# Designing a nanobody against a DUF559 domain-containing protein

The target is a DUF559 domain-containing protein from the Terrabacteria group.

Target sequence: MRRKQNTPTARTMRHDPTNSEEVLWERLRNRKVAGLKFRRQHTIDRFIVDFFCAEAHLVIEVDGLIHDEPNADAERQEILETLGLRVLRFTNEQILKSLKDVVDQITQSTTPPPE

Starting nanobody, numbered sequentially like the target: QVQLAESGGGLVQPGGSLRLSCSASGGTDDILIMGWYRQAPGKQRELVASIAMGGAGRTNYADSVKGRFTISRDNVEKRVYLEMNNLKPEDTAVYYCNALADSGKYWGQGTQVTVSS

Computed backbone of the complex, before any changes:
Amino acid sequence: MRRKQNTPTARTMRHDPTNSEEVLWERLRNRKVAGLKFRRQHTIDRFIVDFFCAEAHLVIEVDGLIHDEPNADAERQEILETLGLRVLRFTNEQILKSLKDVVDQITQSTTPPPE
Amino acid sequence: QVQLAESGGGLVQPGGSLRLSCSASGGTDDILIMGWYRQAPGKQRELVASIAMGGAGRTNYADSVKGRFTISRDNVEKRVYLEMNNLKPEDTAVYYCNALADSGKYWGQGTQVTVSS
């Protein structure tokens, strides 16, 4: 079954979650967020993560609507957190309709905690 | 590929200090994060501290070692260090150096730290 909650702009996006990923990548690439280097489609352990910033110990996932992965998502999250990485998740809708808020949250997450 | 070698473990009394060192060799240009993990007998390996090899060198610590342990790096020599102060018996473990690189994840052979009177 194709995705049910994909909300790209009409006529230009059918079932392409990589479009929201591309939109976010354009805001992250070339050190545009806090001067930090983000990597796209990076392998960590046995997982390919959507975006990774080693300098900030941060993984960013663009959530797909694949309902048959709830246990795999929990295991993935636990493994990434065991490696000392934080994981932020955003929906396709958040990225396509609230990109500024998404980028602001990412930027806030890259700020070292006080102390 | 990347090869890691630890040193600096040993036997120390409670309240004492040790400094662990880890050197990376081989294809070290793509190392992104280095760090230290530890494994006590009968327990799972756990993160102790990690440091980003790029940028300002942001660090990450397990809660149990914050304020007592300090990780640092030498990007020229491709080394990381773990200064361990105020050691406690529960810090007894084999300590492993780890490197997360573009090419994969790498582990050292481990160095024993024993905290005992």
């Amino acid at each position: 079954m194709r995705r049910k909650q994909n909300t790209p702009t009409a006529r230009t996006m059918r079932h392409d979650p990589t479009n929201s990923e591309e939109v976010l990548w354009e805001r992250l690439r070339n050190r545009k967020v806090a001067g930090l280097k983000f990597r796209r489609q990076h392998t960590i352990d046995r997982f390919i993560v959507d975006f990774f910033c080693a300098e900030a110990h941060l993984v960013i996932e663009v959530d797909g609507l694949i309902h048959d992965e709830p246990n795999a998502d929990a295991e993935r999250q636990e493994i990434l957190e065991t490696l000392g990485l934080r994981v932020l998740r955003f929906t396709n809708e958040q990225i396509l309709k609230s990109l500024k808020d998404v980028v602001d949250q990412i930027t806030q997450s890259t700020t070292p905690p006080p102390e | 590929q990347v090869q890691l070698a630890e040193s600096g473990g040993g036997l120390v009394q409670p309240g004492g200090s040790l400094r662990l060192s880890c050197s990376a060799s081989g294809g070290t240009d793509d190392i992104l994060i280095m760090g230290w993990y530890r494994q006590a007998p009968g327990k799972q390996r756990e993160l102790v501290a990690s440091i980003a090899m790029g940028g300002a060198g942001r660090t990450n610590y397990a809660d149990s070692v914050k304020g007592r342990f300090t990780i640092s790096r030498d990007n020229v020599e491709k080394r990381v260090y773990l200064e361990m102060n105020n050691l406690k018996p529960e810090d007894t473990a084999v300590y492993y150096c780890n490197a997360l690189a573009d090419s994969g994840k790498y582990w050292g052979q481990g160095t024993q730290v024993t905290v005992s009177s």

Every structure and binding outcome here comes from computation rather than experiment.

## Step 1: G55N + R58H + K105Y

In the binder's CDR2, G55 makes a backbone hydrogen bond to target E55. Binder R58 packs on target A56 and hydrogen-bonds to the backbone of target T110, near the like-charged target R86. In CDR3, K105 forms a salt bridge with target D45.

For this binder, G55N + R58H + K105Y is predicted to hinder binding, and the starting design stays. The variant has no reliable pose, so contacts cannot explain the loss.

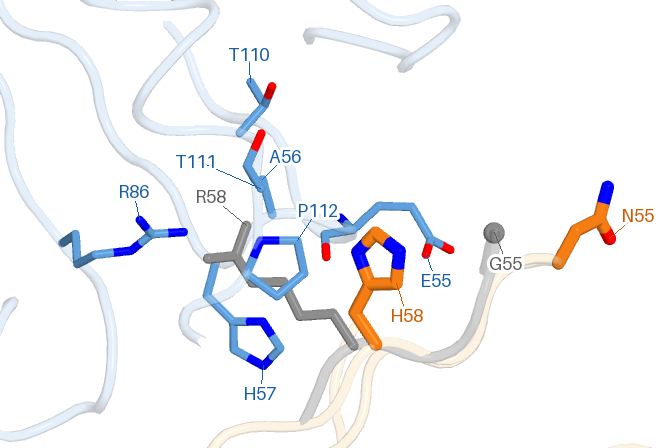
R58H and G55N near target E55, A56, R86 and T110, with old side chains in gray, new ones in orange and target residues in blue. Here and below, any dashes link polar atoms that lie close in one sampled model; the text goes by what most predictions agree on, which may be fewer bonds.

## Step 2: L100M + D102E

Both mutations lie in CDR3, where L100 packs against target F52 and D102 forms a salt bridge with target R39.

In the prediction, L100M + D102E seems to help binding, and both are carried forward. M100 packs on target L83, E102 keeps the salt bridge, and binder R58 gains contact with target P112. Flexible methionine and longer glutamate may reach their partners more comfortably, though their contributions cannot be separated.

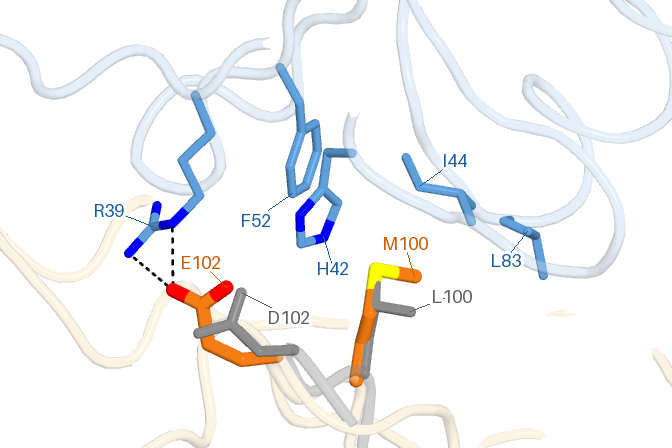
L100M and D102E beside target R39, F52 and L83.

## Step 3: S50A + K105I

S50 in CDR2 hydrogen-bonds to target H57, and binder K105 pairs with target D45.

According to the prediction, the S50A + K105I variant binds better than the best design so far, which it replaces. A50 only grazes target H57, but binder R58 gains a backbone hydrogen bond to that histidine. I105 packs on target I44 and D45. Nonpolar packing here may be worth more than a salt bridge, which must compete with water.

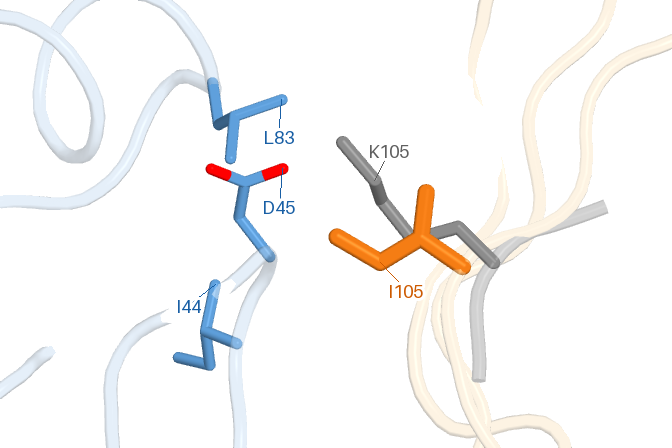
K105I beside target I44, D45 and L83.

## Step 4: I51S + M100Y

I51 in CDR2 has little contact with target H57, while binder M100 rests on target L83.

I51S + M100Y leaves the nanobody a much weaker predicted binder and is discarded. No dependable pose emerges. Tyrosine may be too bulky and rigid for the methionine's place, or serine may deprive CDR2 of hydrophobic support.

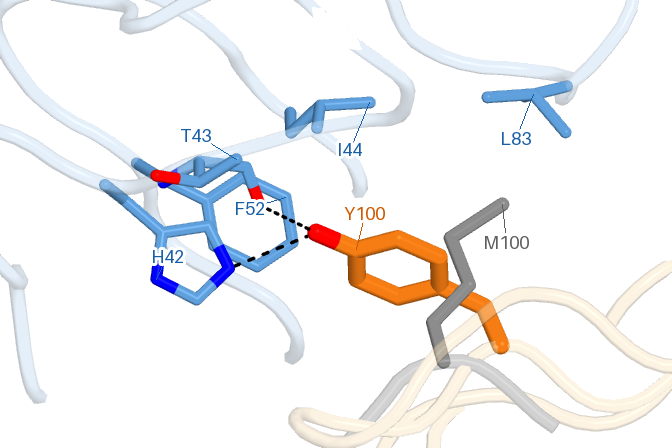
M100Y near target I44, F52 and L83.

## Step 5: L32F + A50E + I51V

L32 in CDR1 packs on target R39, F52 and A54. Binder A50 and I51 merely brush target H57.

For this binder, L32F + A50E + I51V is expected to hinder binding severely, so it is dropped. The model cannot place the variant with confidence. Crowding by phenylalanine or burial of the new charge are possible causes.

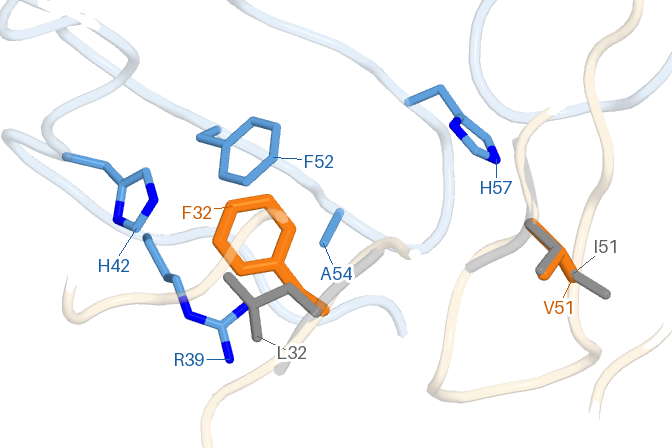
L32F and I51V laid onto the earlier design's pose, near target R39, F52, A54 and H57.

## Step 6: L32W + I33A + A52F

Next to binder L32 and its contacts with target R39, F52 and A54, I33 packs on target A54 and H57. A52 in CDR2 lies against target E55.

L32W + I33A + A52F seems to hurt predicted binding badly and is not kept. The pose is again uncertain. Adding large rings while trimming isoleucine may spoil the fit around target A54.

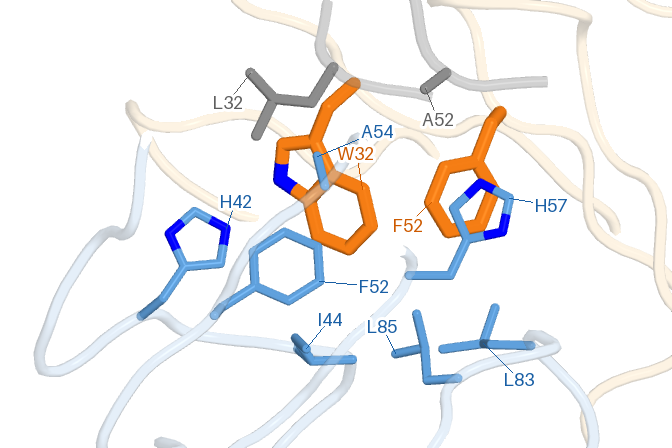
L32W and A52F near target F52, A54 and H57.

## Step 7: I33L + A50G + A52P

Binder I33 contacts target A54 and H57, binder A50 skims that histidine, and binder A52 packs on target E55.

According to the prediction, the I33L + A50G + A52P variant binds worse than the best design so far, which stands. G50 and P52 keep their predecessors' contacts, and binder R58 gains a backbone hydrogen bond with target E55. However, L33 packs only on target H57, and binder L32 also loses target A54. This thinner CDR1 packing may explain the decline.

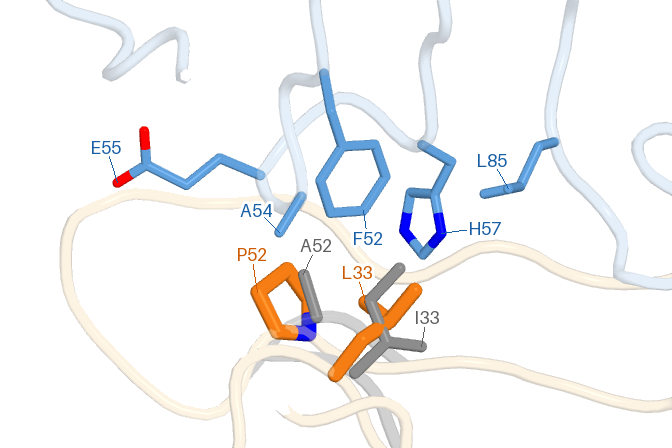
I33L and A52P beside target A54, E55 and H57.

## Step 8: G55K + I105K

Binder G55 now only lightly touches target E55, and binder I105 packs on target I44 and D45.

G55K + I105K leaves the nanobody a far weaker binder in the model, and neither mutation is retained. K105 restores the salt bridge with target D45 but gives up target I44. K55 hardly engages target E55 despite their opposite charges. Binder R58 gains packing on that glutamate, while binder L32 loses target A54. Charge pairing apparently fails to compensate for lost packing or for replacing glycine.

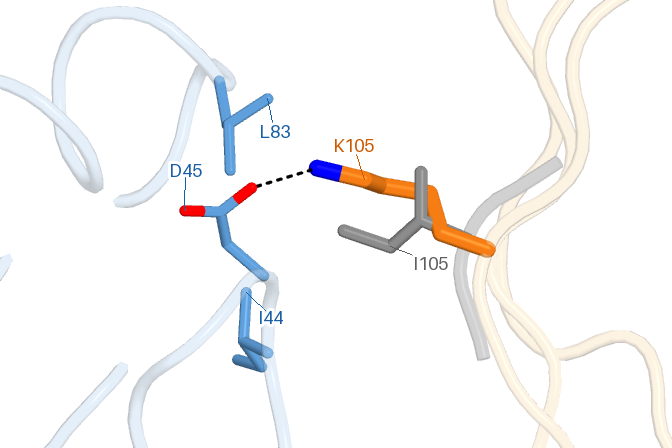
I105K beside target I44 and D45.

## Step 9: A52D + G54N

In CDR2, A52 packs on target E55, and G54 just grazes it.

For this binder, A52D + G54N is computed to hinder binding strongly and is set aside. D52 still packs on target E55, bringing negative charges together, while N54 finds no lasting partner. Repulsion is a likely contributor.

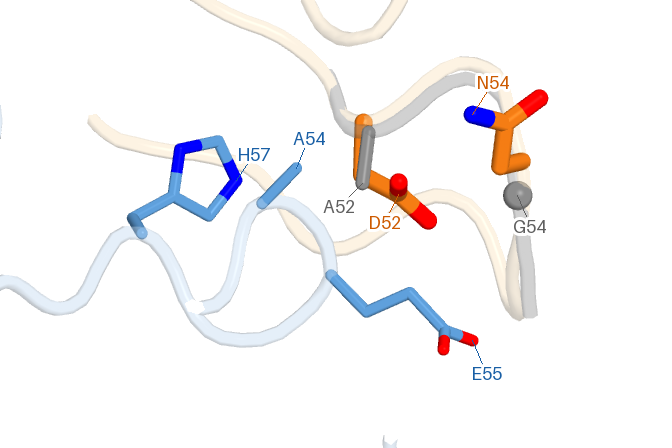
A52D and G54N near target A54, E55 and H57.

## Step 10: I33W + A52T

Binder I33 sits on target A54 and H57, and binder A52 on target E55.

I33W + A52T seems to hurt binding greatly in the prediction, so the best design so far is unchanged. W33 packs on target H57 and L85, and T52 stays on target E55. Binder R58 trades its backbone bond to target H57 for contacts with target E55, and binder M100 moves from target L83 to I44. The added bulk probably shifts the binder into a poorer fit.

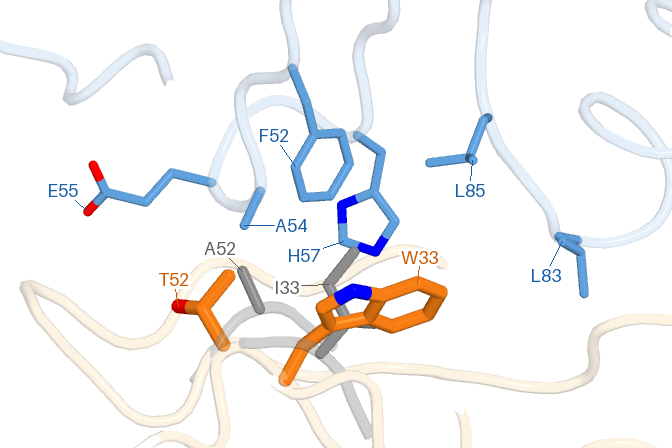
I33W and A52T beside target A54, E55, H57 and L85.

## Step 11: A52H + G54H

These mutations put rings on binder A52, which packs on target E55, and binder G54, which scarcely reaches it.

According to the prediction, the A52H + G54H variant binds far worse than the best design so far, and it is abandoned. Its placement is unresolved. This part of CDR2 may lack room for histidines.

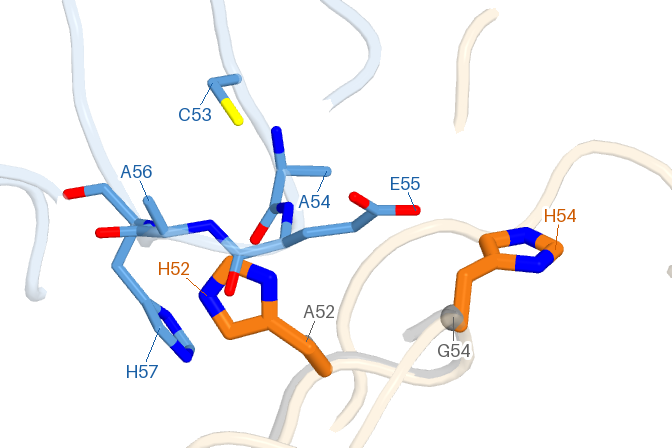
A52H and G54H laid onto the earlier design's pose, near target A54, E55 and A56.

## Step 12: M100A + E102Y

Binder M100 packs on target L83, while binder E102 lies against target R39 and forms a salt bridge with it.

M100A + E102Y leaves the nanobody a much weaker predicted binder and goes no further. There is no trustworthy pose to inspect, but alanine lacks methionine's reach and tyrosine lacks glutamate's charge, so CDR3 plausibly loses both anchors.

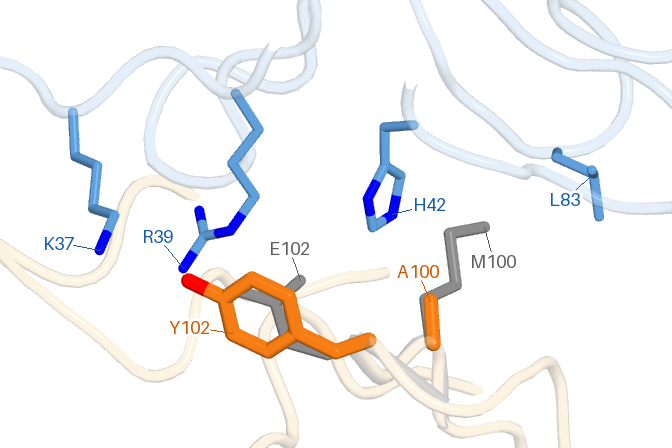
E102Y and M100A laid onto the earlier design's pose, near target R39, H42 and L83.

## Step 13: A50V + G54N + R58Y

Binder A50 and G54 make glancing contact with target H57 and E55, respectively. Binder R58 holds target H57 through a backbone hydrogen bond.

For this binder, A50V + G54N + R58Y is predicted to hinder binding and is not adopted. V50 packs on target H57, and N54 remains marginal. Y58 keeps the backbone bond, packs on target A56, H57 and P112, and hydrogen-bonds to target R86. Binder I105 loses target I44, which may matter, but the otherwise richer contacts do not explain the result.

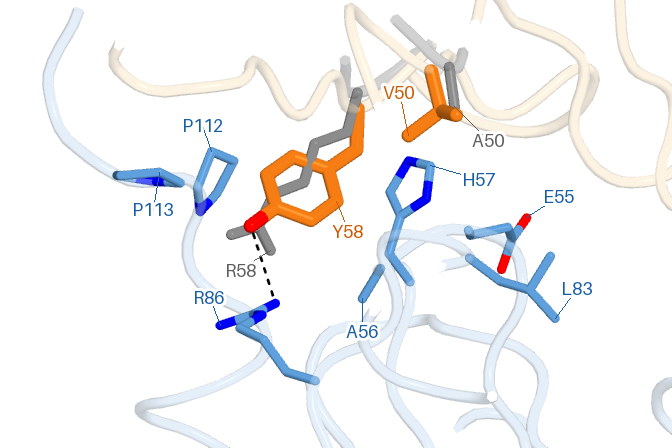
R58Y and A50V near target A56, H57, R86 and P112.

## Step 14: M53F + R58I + A101G

M53 in CDR2 has no persistent target contact, binder R58 makes its backbone bond to target H57, and A101 in CDR3 brushes target H42.

In the model, M53F + R58I + A101G seems to help binding, and all three are carried forward. I58 keeps the backbone bond and adds packing on target H57, while binder G55 regains its backbone bond to target E55. F53 and G101 add no contacts. Isoleucine may fit better and remove a positive charge near target R86, although indirect effects of the other mutations remain possible.

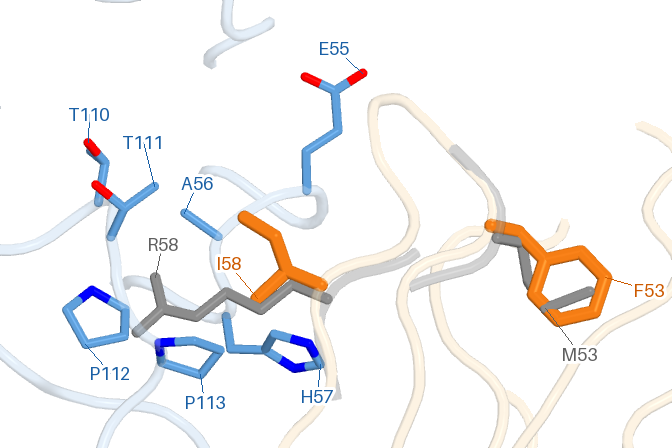
R58I and M53F near target E55, A56 and H57.

## Step 15: E102Q + I105N

Binder E102 packs and pairs with target R39, and binder I105 covers target I44 and D45.

According to the prediction, the E102Q + I105N variant binds much worse than the best design so far and is rejected. Q102 only skims target R39 and H42, and N105 has no stable contact. Framework residue N60 of the binder gains packing on target H57, which apparently cannot offset losing both a salt bridge and nonpolar packing.

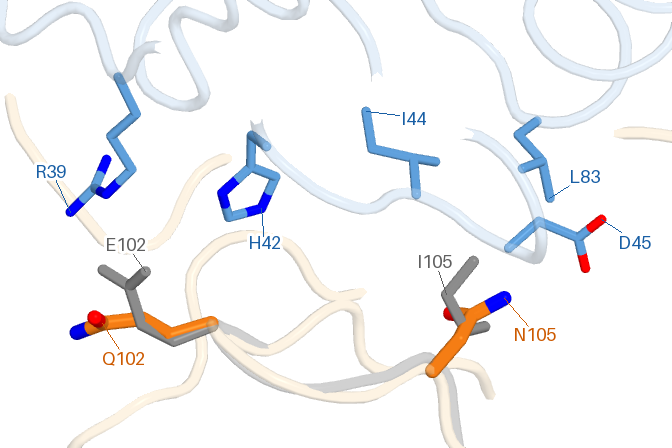
E102Q and I105N near target R39, H42, I44 and D45.

## Step 16: L32I + G55A + I58V

Binder L32 packs on target R39 and A54. Binder G55 makes a backbone bond to target E55, and binder I58 both packs on and backbone-bonds to target H57.

L32I + G55A + I58V leaves the nanobody a far weaker predicted binder, so it is discarded. I32 adds target F52, and binder L47 reaches target G84. A55 loses its bond to target E55, but binder G54, A56 and V58 gain backbone bonds to it. V58 stays bonded to target H57 while packing on target E55 instead. The lost histidine packing or glycine flexibility may count, but the contacts do not account for so large a drop.

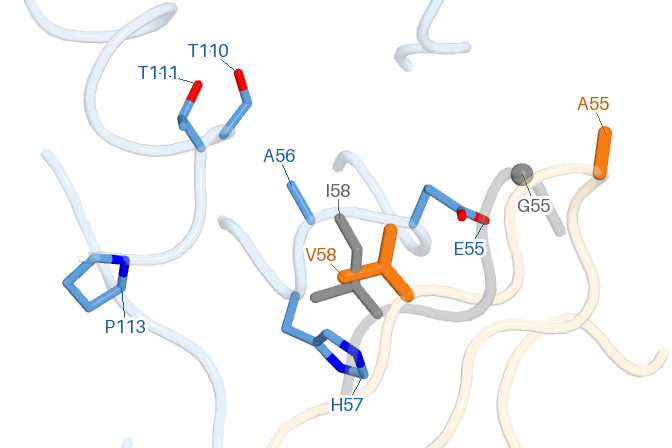
I58V and G55A beside target E55, A56 and H57.

## Step 17: A52L + G55D

Binder A52 and G55 both meet target E55, through packing and a backbone hydrogen bond, respectively.

For this binder, A52L + G55D is expected to hinder binding sharply and is dropped. No convincing pose is found. Leucine may crowd the site, and aspartate may repel the target's glutamate.

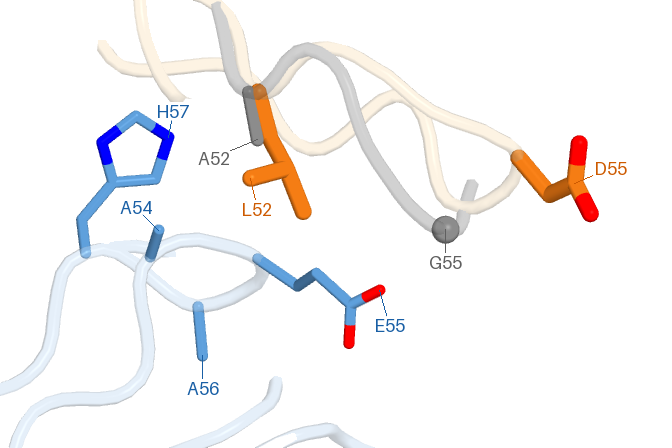
A52L and G55D laid onto the earlier design's pose, near target A54, E55 and A56.

## Step 18: A50S + I58R

Binder A50 grazes target H57, which binder I58 holds by packing and a backbone bond. Both mutations restore starting residues.

A50S + I58R seems to hurt predicted binding and is not kept. S50 recovers its hydrogen bond to target H57. R58 leaves that histidine, bonding to the backbone of target T110 and packing on target P112. This suggests that position 58 serves better when it engages target H57.

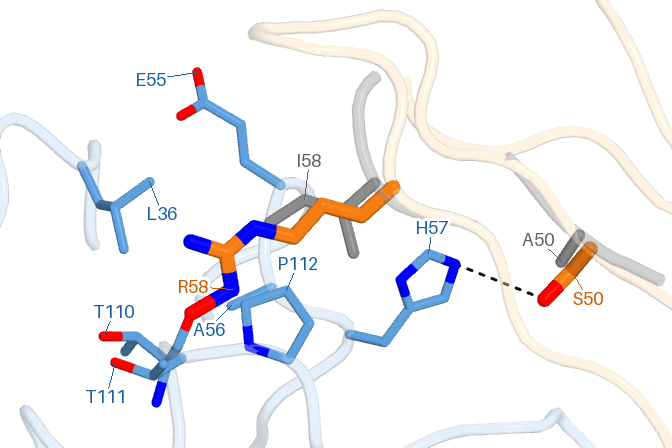
I58R and A50S near target H57, T110 and P112.

## What this target wants from a binder

The best design overall comes from step 14 and carries S50A + M53F + R58I + L100M + A101G + D102E + K105I. It is predicted to bind far better than the start, with a confidently modelled interface.

Final sequence: QVQLAESGGGLVQPGGSLRLSCSASGGTDDILIMGWYRQAPGKQRELVAAIAFGGAGITNYADSVKGRFTISRDNVEKRVYLEMNNLKPEDTAVYYCNAMGESGIYWGQGTQVTVSS

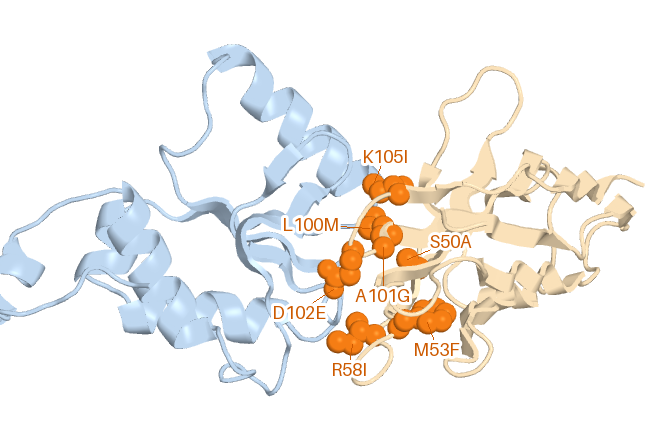
The final complex, with the target in pale blue, the binder in pale orange and side chains that differ from the start as orange spheres.

Because mutations always came in groups, preferences at single positions are inferences. The predictions favor medium-sized nonpolar side chains at most packing sites: binder L32 on target R39 and A54, binder I33 on target A54 and H57, and binder I58 on target H57. In CDR3, they favor M100 on target L83 and L85, I105 on target I44 and D45, and a negatively charged E102 opposite target R39. The binder's framework contributes too, with Y37 and N60 hydrogen-bonding to the backbone of target L83 and G84, respectively.

Near target E55 and H57, the predictions favor small binder residues: alanine at 50 and 52 and glycine at 54 and 55, alongside backbone hydrogen bonds from positions 55 and 58. They disfavor aromatic rings at binder positions 32, 33, 52 and 100, acidic side chains facing target E55, and trading the packing at 58 or 105 for polar contacts.